User: Which surface of this DUF86 domain-containing protein does the nanobody cover?

Target: MKKSERTYIHFIEDIVESISKILNYTNSYNFDDFKNDDKTVDAVIRNLEIIGEASNKIPINIREKYSSVPWDEMYRMRNKAIHEYFGVDYEIVWDIVSNYLPENLSQIKDILEIES

Starting nanobody: EVQLQASGGGFVQPGGSLRLSCAASGYTSSIDAIGWFRQAPGKEREFVSAILVGFGGSTYYADSVKGRFTISRDNSKNTVYLQMNSLRAEDTATYYCAPSRELFYVRQEEAYLYWGQGTQVTVSS

Predicted structure:
């Protein structure tokens, strides 16, 4: 396969890297630790956006090949600041980080190993 | 475009129970959450509860209703329910359901797309 035909691997790498960063930044945190650490919250939100944007750029044939991966949910992580006057809901962000991302990391790492 | 219709309101005594329904029609894959808000006369609309479309249907509640209200979703009927138990006079309000495309802002009234007709809940002895 030509190198240009596999450019989607970069998006898979971006997802792995961004999930890994989030899990590293929040290592040993509970919710109270998280919501009181604005720097970490901002870094987590930024990486969730990267995950969402990268997942949407994975070709449809690859997403169908790995249909057990929750691609639609990853895309929903794309956060856009919609209002200057109110902040993100930390409880929702924390639920995603603590309950969904560890399994997503395992799934995407397997894809990366297969497709590389 | 998704359309939401709230129903099931009524008159109930304090300590009683009521179940509200929010029937959805149209294309729901484009929304991230469905939320319940309420507005008492002379007050601003306030958040009650929300349920996410994805992520296993995670649920969120205003502190004032935690432990008394339960939000749920029946995907086969495209319907969201709000089970209201241990009702109090201060729960009296018009209740609205609305869709959001803002996954991380479900408690924020401004994140909701469309406010349909509400359903009146009156709690009085």
């Amino acid at each position: 396969m030509k190198k240009s035909e596999r450019t989607y691997i970069h998006f898979i790498e971006d997802i792995v890297e961004s999930i890994s960063k989030i899990l590293n930044y929040t290592n040993s945190y509970n919710f109270d630790d998280f919501k009181n650490d604005d720097k970490t919250v901002d870094a987590v939100i930024r990486n969730l956006e990267i995950i969402g944007e990268a997942s949407n750029k994975i070709p449809i044939n690859i997403r169908e090949k790995y249909s057990s991966v929750p691609w639609d949910e990853m895309y929903r992580m794309r956060n856009k600041a919609i209002h200057e006057y109110f902040g993100v809901d930390y409880e929702i962000v924390w639920d995603i980080v603590s309950n969904y991302l560890p399994e997503n990391l395992s799934q995407i790492k397997d894809i990366l190993e297969i497709e590389s | 475009e998704v359309q939401l219709q709230a129903s099931g309101g009524g008159f109930v005594q304090p300590g009683g129970s009521l179940r509200l329904s929010c029937a959805a029609s149209g294309y729901t894959s484009s929304i991230d959450a469905i939320g319940w808000f309420r507005q008492a006369p002379g007050k601003e609309r306030e958040f009650v509860s929300a349920i996410l479309v994805g992520f296993g249907g995670s649920t969120y509640y205003a502190d004032s209703v935690k432990g008394r209200f339960t939000i749920s979703r029946d995907n086969s009927k495209n319907t969201v329910y709000l089970q209201m138990n241990s009702l109090r006079a201060e729960d009296t309000a018009t209740y609205y359901c609305a869709p959001s495309r803002e996954l991380f802002y479900v408690r924020q009234e401004e994140a909701y797309l469309y406010w349909g007709q509400g359903t009146q809940v009156t709690v009085s002895s």

Expert: It covers a helical patch and the adjoining loop. With both chains numbered sequentially, binder Phe104 in CDR3 nestles among target Leu48, Met77, Val93 and Ile96. Binder Asp32 forms a salt bridge with target Arg76, as binder Arg107 does with target Asp89 and Glu91. All structures and binding changes here are computed predictions, not measurements.

User: What does F55Y+Y105F do?

Expert: Predicted affinity is lower. In CDR2, Tyr55 keeps most of phenylalanine's neighbours but loses target Arg76. In CDR3, Phe105 trades target Phe86 for Ile82 and His83. Either the added or the removed hydroxyl could be responsible.

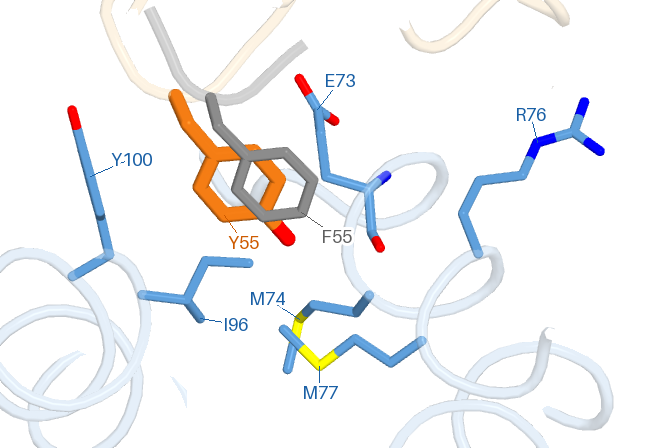
F55Y, with the old side chain gray, the new one orange, and target residues including Glu73, Arg76 and Tyr100 blue. The close-ups each come from a single predicted structure, whose polar contacts are dashed; only those that persist from model to model count as bonds in the text.

User: And D32A+V53T?

Expert: The predicted effect is positive, and this variant becomes the template for further mutations. Ala32 in CDR1 gives up the salt bridge to target Arg76, and binder Ile31 loses its backbone hydrogen bond there. Thr53 in CDR2 has no lasting partner, while binder Leu103 gains target Ile96. These contacts do not readily explain the improvement.

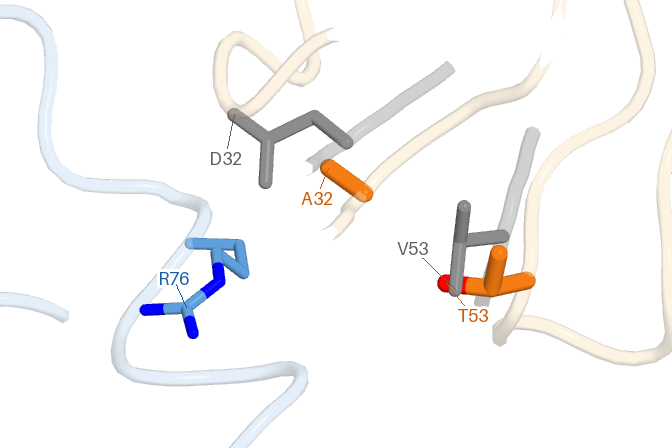
D32A+V53T beside target Arg76.

User: What about G56D+V106D+R107Q?

Expert: It is expected to reduce affinity greatly, and the nanobody cannot be placed reliably. In the template, Gly56 grazes target Tyr100, Val106 rests on target Ile92, and Arg107 pairs with target Asp89 and Glu91. Adding acids and removing a positive charge probably suits this acidic surface poorly.

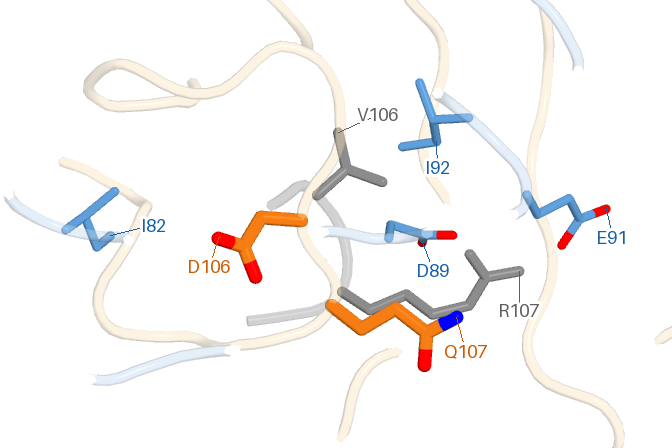
V106D+R107Q overlaid on the template's pose, with target Asp89, Glu91 and Ile92.

User: How does S30D+R107Y+L113G fare?

Expert: The modelled interface deteriorates sharply. Binder Tyr107 still reaches target Asp89 and Glu91, but hydrogen bonds replace the salt bridges. Binder position 30 stays marginal and 113 stays out of contact. Lost charge pairing is plausible, though glycine could also loosen CDR3.

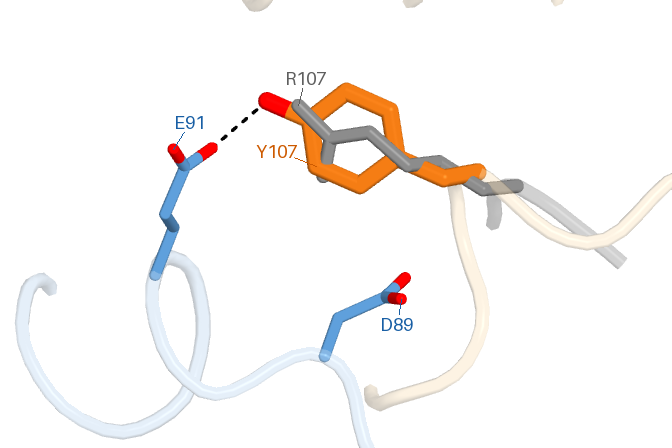
R107Y with target Asp89 and Glu91.

User: What happens with S30N+G56H+Y105H?

Expert: Predicted affinity is higher, making this the template. Binder Tyr105 lies along target Asn79, Ile82 and Phe86 through Val88, whereas the smaller histidine hydrogen-bonds to the backbone of target Lys80 and Ala81. That may suit the loop better. Binder Asn30 and His56 make little contact, but their contributions cannot be separated.

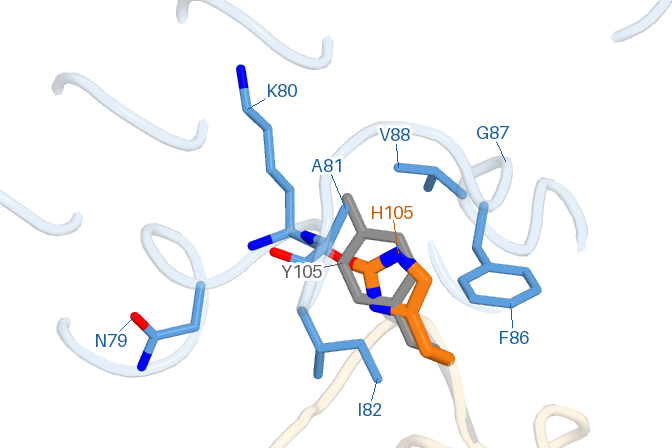
Y105H with target Asn79, Lys80, Ala81 and Phe86.

User: And L52I+G54D+E102Y?

Expert: This is expected to hurt badly, with no dependable binding arrangement. In the template, Leu52 lacks a steady partner, Gly54 skims target Glu73, and Glu102 in CDR3 touches target Ile82. Aspartate might repel that nearby target acid or strain CDR2.

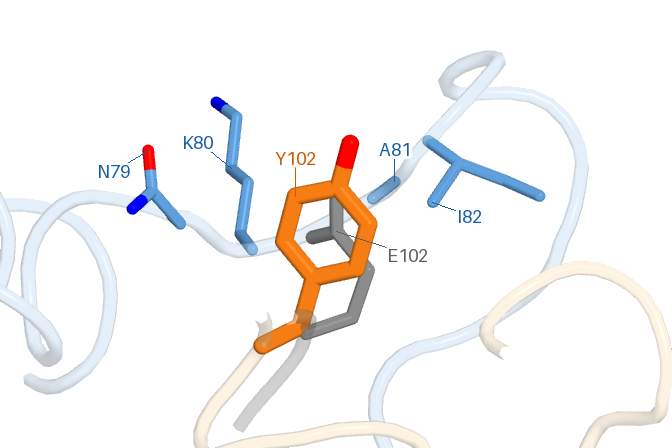
E102Y overlaid on the template's pose, with target Asn79 and Ile82.

User: What does F55V+H105Y give?

Expert: The predicted effect is negative. Binder Val55 exchanges target Met77, Ile96 and Tyr100 for Pro70, while binder His56 gains hydrogen bonds to target Glu73. Tyr105 keeps the bond to target Ala81 but loses the one to Lys80, which may contribute to the decline.

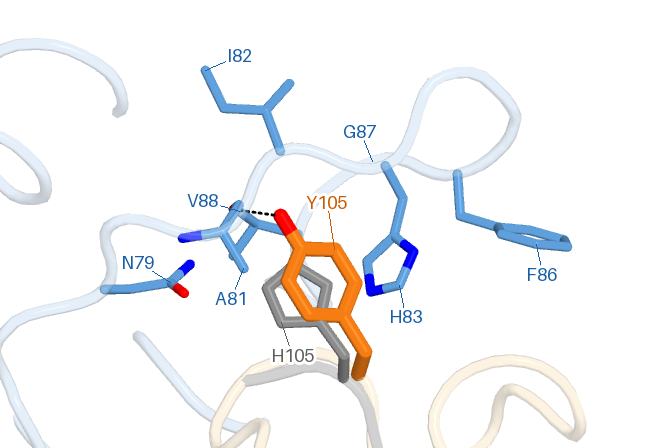
H105Y with target Ala81, His83 and Phe86.

User: How about L103M+V106L?

Expert: Predicted affinity is much lower, and the nanobody shifts. Binder position 103 leaves target Arg76 and Ile96, 106 leaves target Ile92, and Glu110 loses target Phe86. Both CDR3 replacements remain hydrophobic, which suggests that shape matters here.

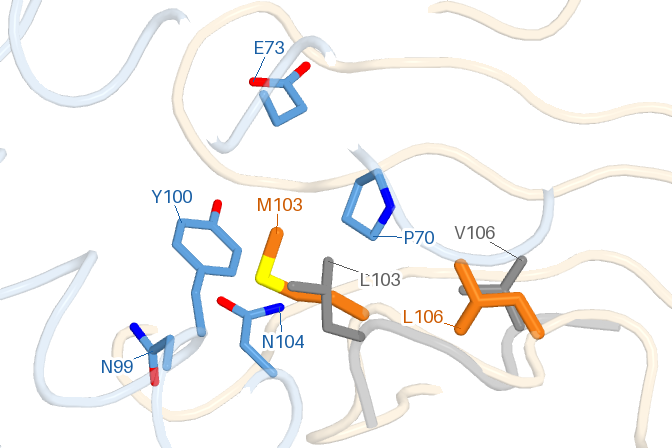
L103M+V106L with the template overlaid on the variant's pose, near target Glu73 and Tyr100.

User: And N30K+G54K?

Expert: The predicted effect is strongly negative, leaving the binding position uncertain. Template residues Asn30 and Gly54 only brush target Arg76 and Glu73, respectively. Lysine might be repelled by that arginine, or be too bulky to replace glycine.

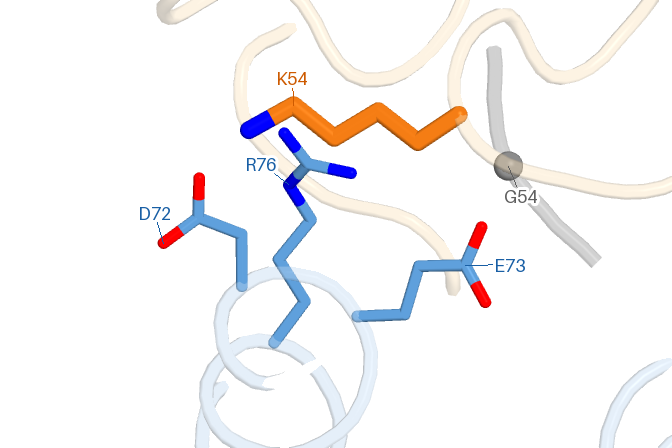
G54K overlaid on the template's pose, with target Asp72, Glu73 and Arg76.

User: What comes of F55V+L103I?

Expert: The modelled interface improves, and this becomes the template. Binder Val55 again meets target Pro70, and His56 again bonds to target Glu73. Ile103 keeps target Arg76, loses Ile96 and adds a backbone hydrogen bond to Asn79, while binder Val106 loses target Ile92. Since F55V also appears in a losing variant, the accompanying residues at 103 and 105 seem to matter.

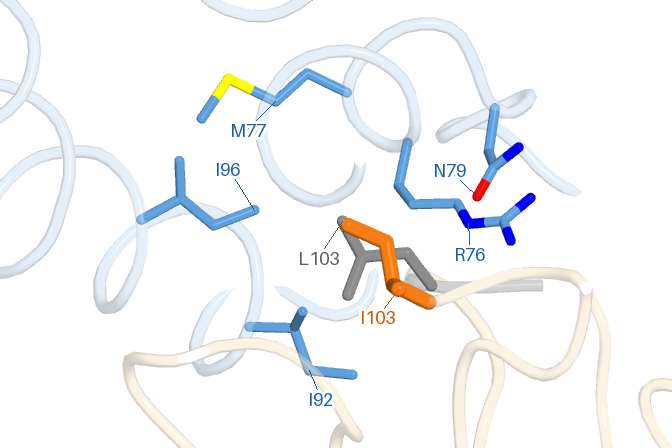
L103I with target Arg76, Asn79 and Ile96.

User: What about L52Y+H56S+H105Y?

Expert: It is expected to reduce affinity substantially, and no trustworthy complex emerges. Template His56 hydrogen-bonds to target Glu73, Asn99 and Glu103, a network serine may be too short to span. The tyrosines could also crowd target Tyr100 or disturb the bonds to target Lys80 and Ala81.

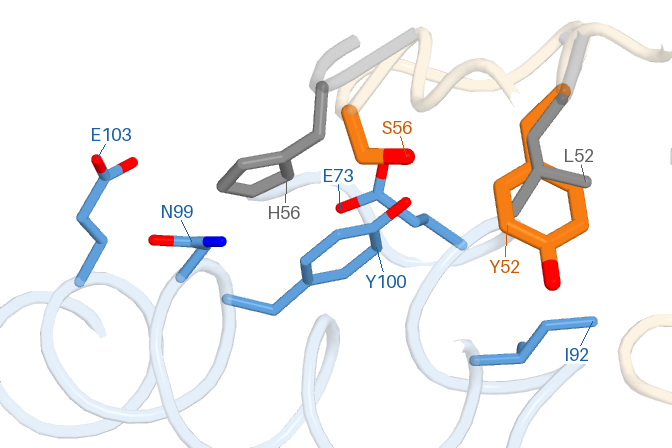
L52Y+H56S overlaid on the template's pose, with target Glu73, Tyr100 and Glu103.

User: And N30D+S58R+I103T?

Expert: Predicted affinity is far lower, with the nanobody's placement unresolved. In the template, Asn30 and Ile103 contact target Arg76, while Ser58 in CDR2 hydrogen-bonds to target Asp95 and Tyr100. Arginine may not fit serine's space, and threonine offers less hydrophobic surface than isoleucine.

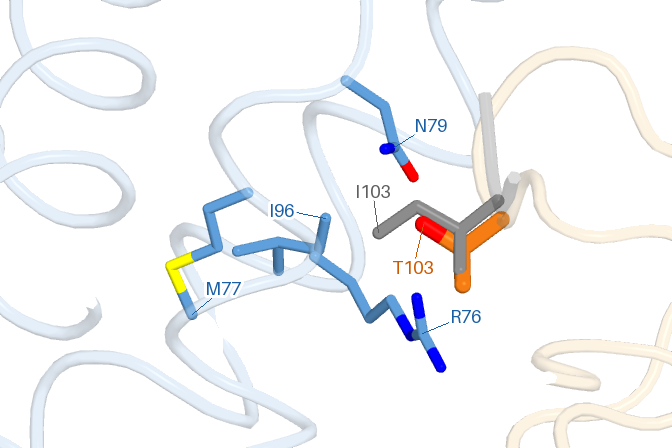
I103T overlaid on the template's pose, with target Arg76 and Asn79.

User: How does I31R+R107Q do?

Expert: The modelled interface deteriorates severely, leaving no reliable contacts to inspect. Neutral glutamine cannot reproduce binder Arg107's salt bridges, and the new CDR1 arginine may put a like charge near target Arg76.

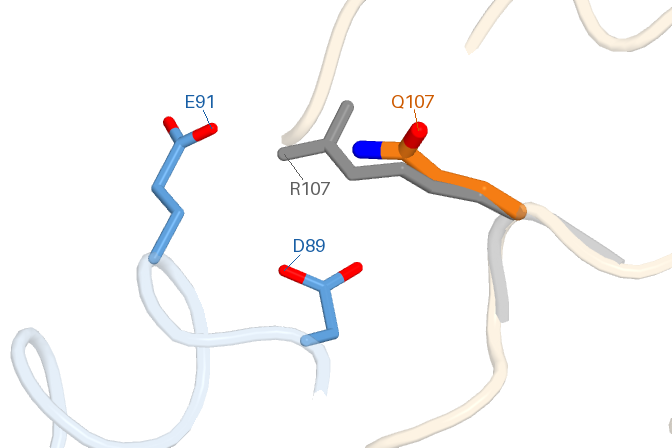
R107Q overlaid on the template's pose, with target Asp89 and Glu91.

User: What of L52F+R107H+E110G?

Expert: These mutations are expected to hurt considerably, and the docking is uncertain. Histidine is shorter than arginine and mostly neutral, so it probably pairs poorly with the target's acids. Gly110 also removes a side chain lying against target Phe86, while Phe52 adds bulk near target Tyr100.

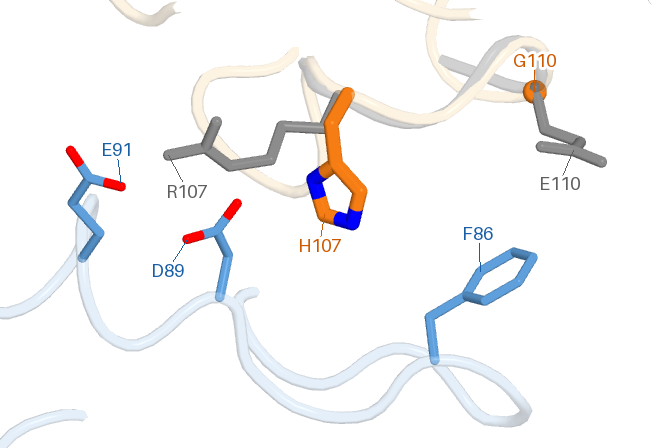
R107H+E110G overlaid on the template's pose, with target Phe86, Asp89 and Glu91.

User: And E102S+F104Y?

Expert: The predicted effect is very negative, with no well-defined complex. Template Phe104 occupies a largely hydrophobic pocket, where burying a hydroxyl could be costly. Shortening binder Glu102 may also sacrifice its contact with target Asn79.

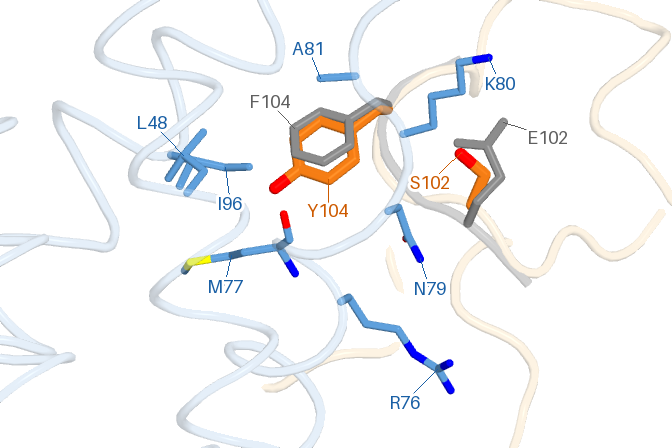
E102S+F104Y overlaid on the template's pose, with target Leu48, Met77, Asn79 and Ile96.

User: What does G54S+S58T do?

Expert: Predicted affinity is much lower, and no convincing orientation appears. Both additions are small, but CDR2 may need glycine's backbone freedom near target Glu73, and threonine's methyl could disrupt the hydrogen bonds to target Asp95 and Tyr100.

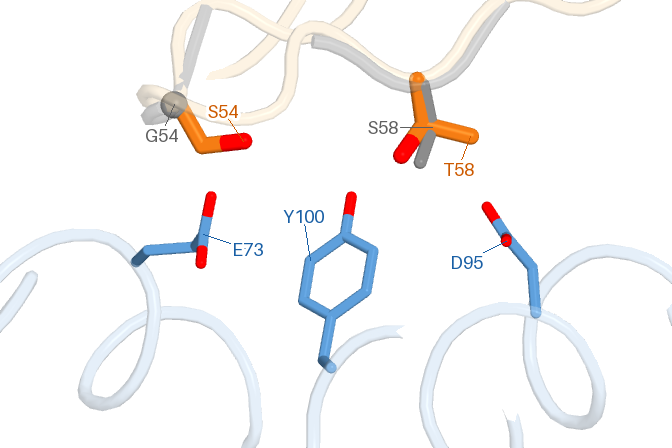
G54S+S58T overlaid on the template's pose, with target Glu73, Asp95 and Tyr100.

User: Which design comes out best overall?

Expert: The template carrying S30N+D32A+V53T+F55V+G56H+L103I+Y105H. Its predicted affinity is far higher than the starting nanobody's, and its interface is modelled with confidence.

Final nanobody: EVQLQASGGGFVQPGGSLRLSCAASGYTSNIAAIGWFRQAPGKEREFVSAILTGVHGSTYYADSVKGRFTISRDNSKNTVYLQMNSLRAEDTATYYCAPSREIFHVRQEEAYLYWGQGTQVTVSS

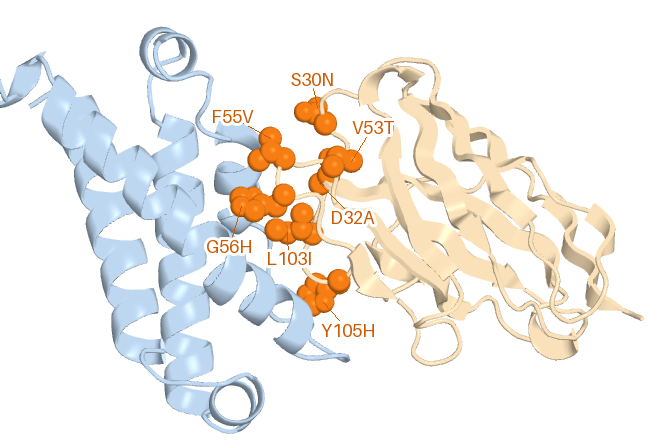
The final complex, with the target pale blue, the binder pale orange, and side chains that differ from the start as orange spheres.

User: What does this target want from a binder?

Expert: In CDR3, the predictions favor a hydrophobic ring at 104 for the pocket around target Leu48, Met77 and Ile96, and a long, positive arginine at 107 for target Asp89 and Glu91. They also favor branched Ile103 against target Arg76, and His105 hydrogen-bonding to the backbone of target Lys80 and Ala81.

In CDR2, they favor compact Val55 against target Pro70, polar His56 toward target Glu73 and Glu103, and small Ser58, which joins framework Tyr60 in bonding to target Asp95.

They argue against replacing binder Leu52, Gly54, Ser58 or Arg107, adding a hydroxyl at 104, or placing acids near the target's acidic patches. Every variant combines mutations, so these preferences for individual positions remain inferences.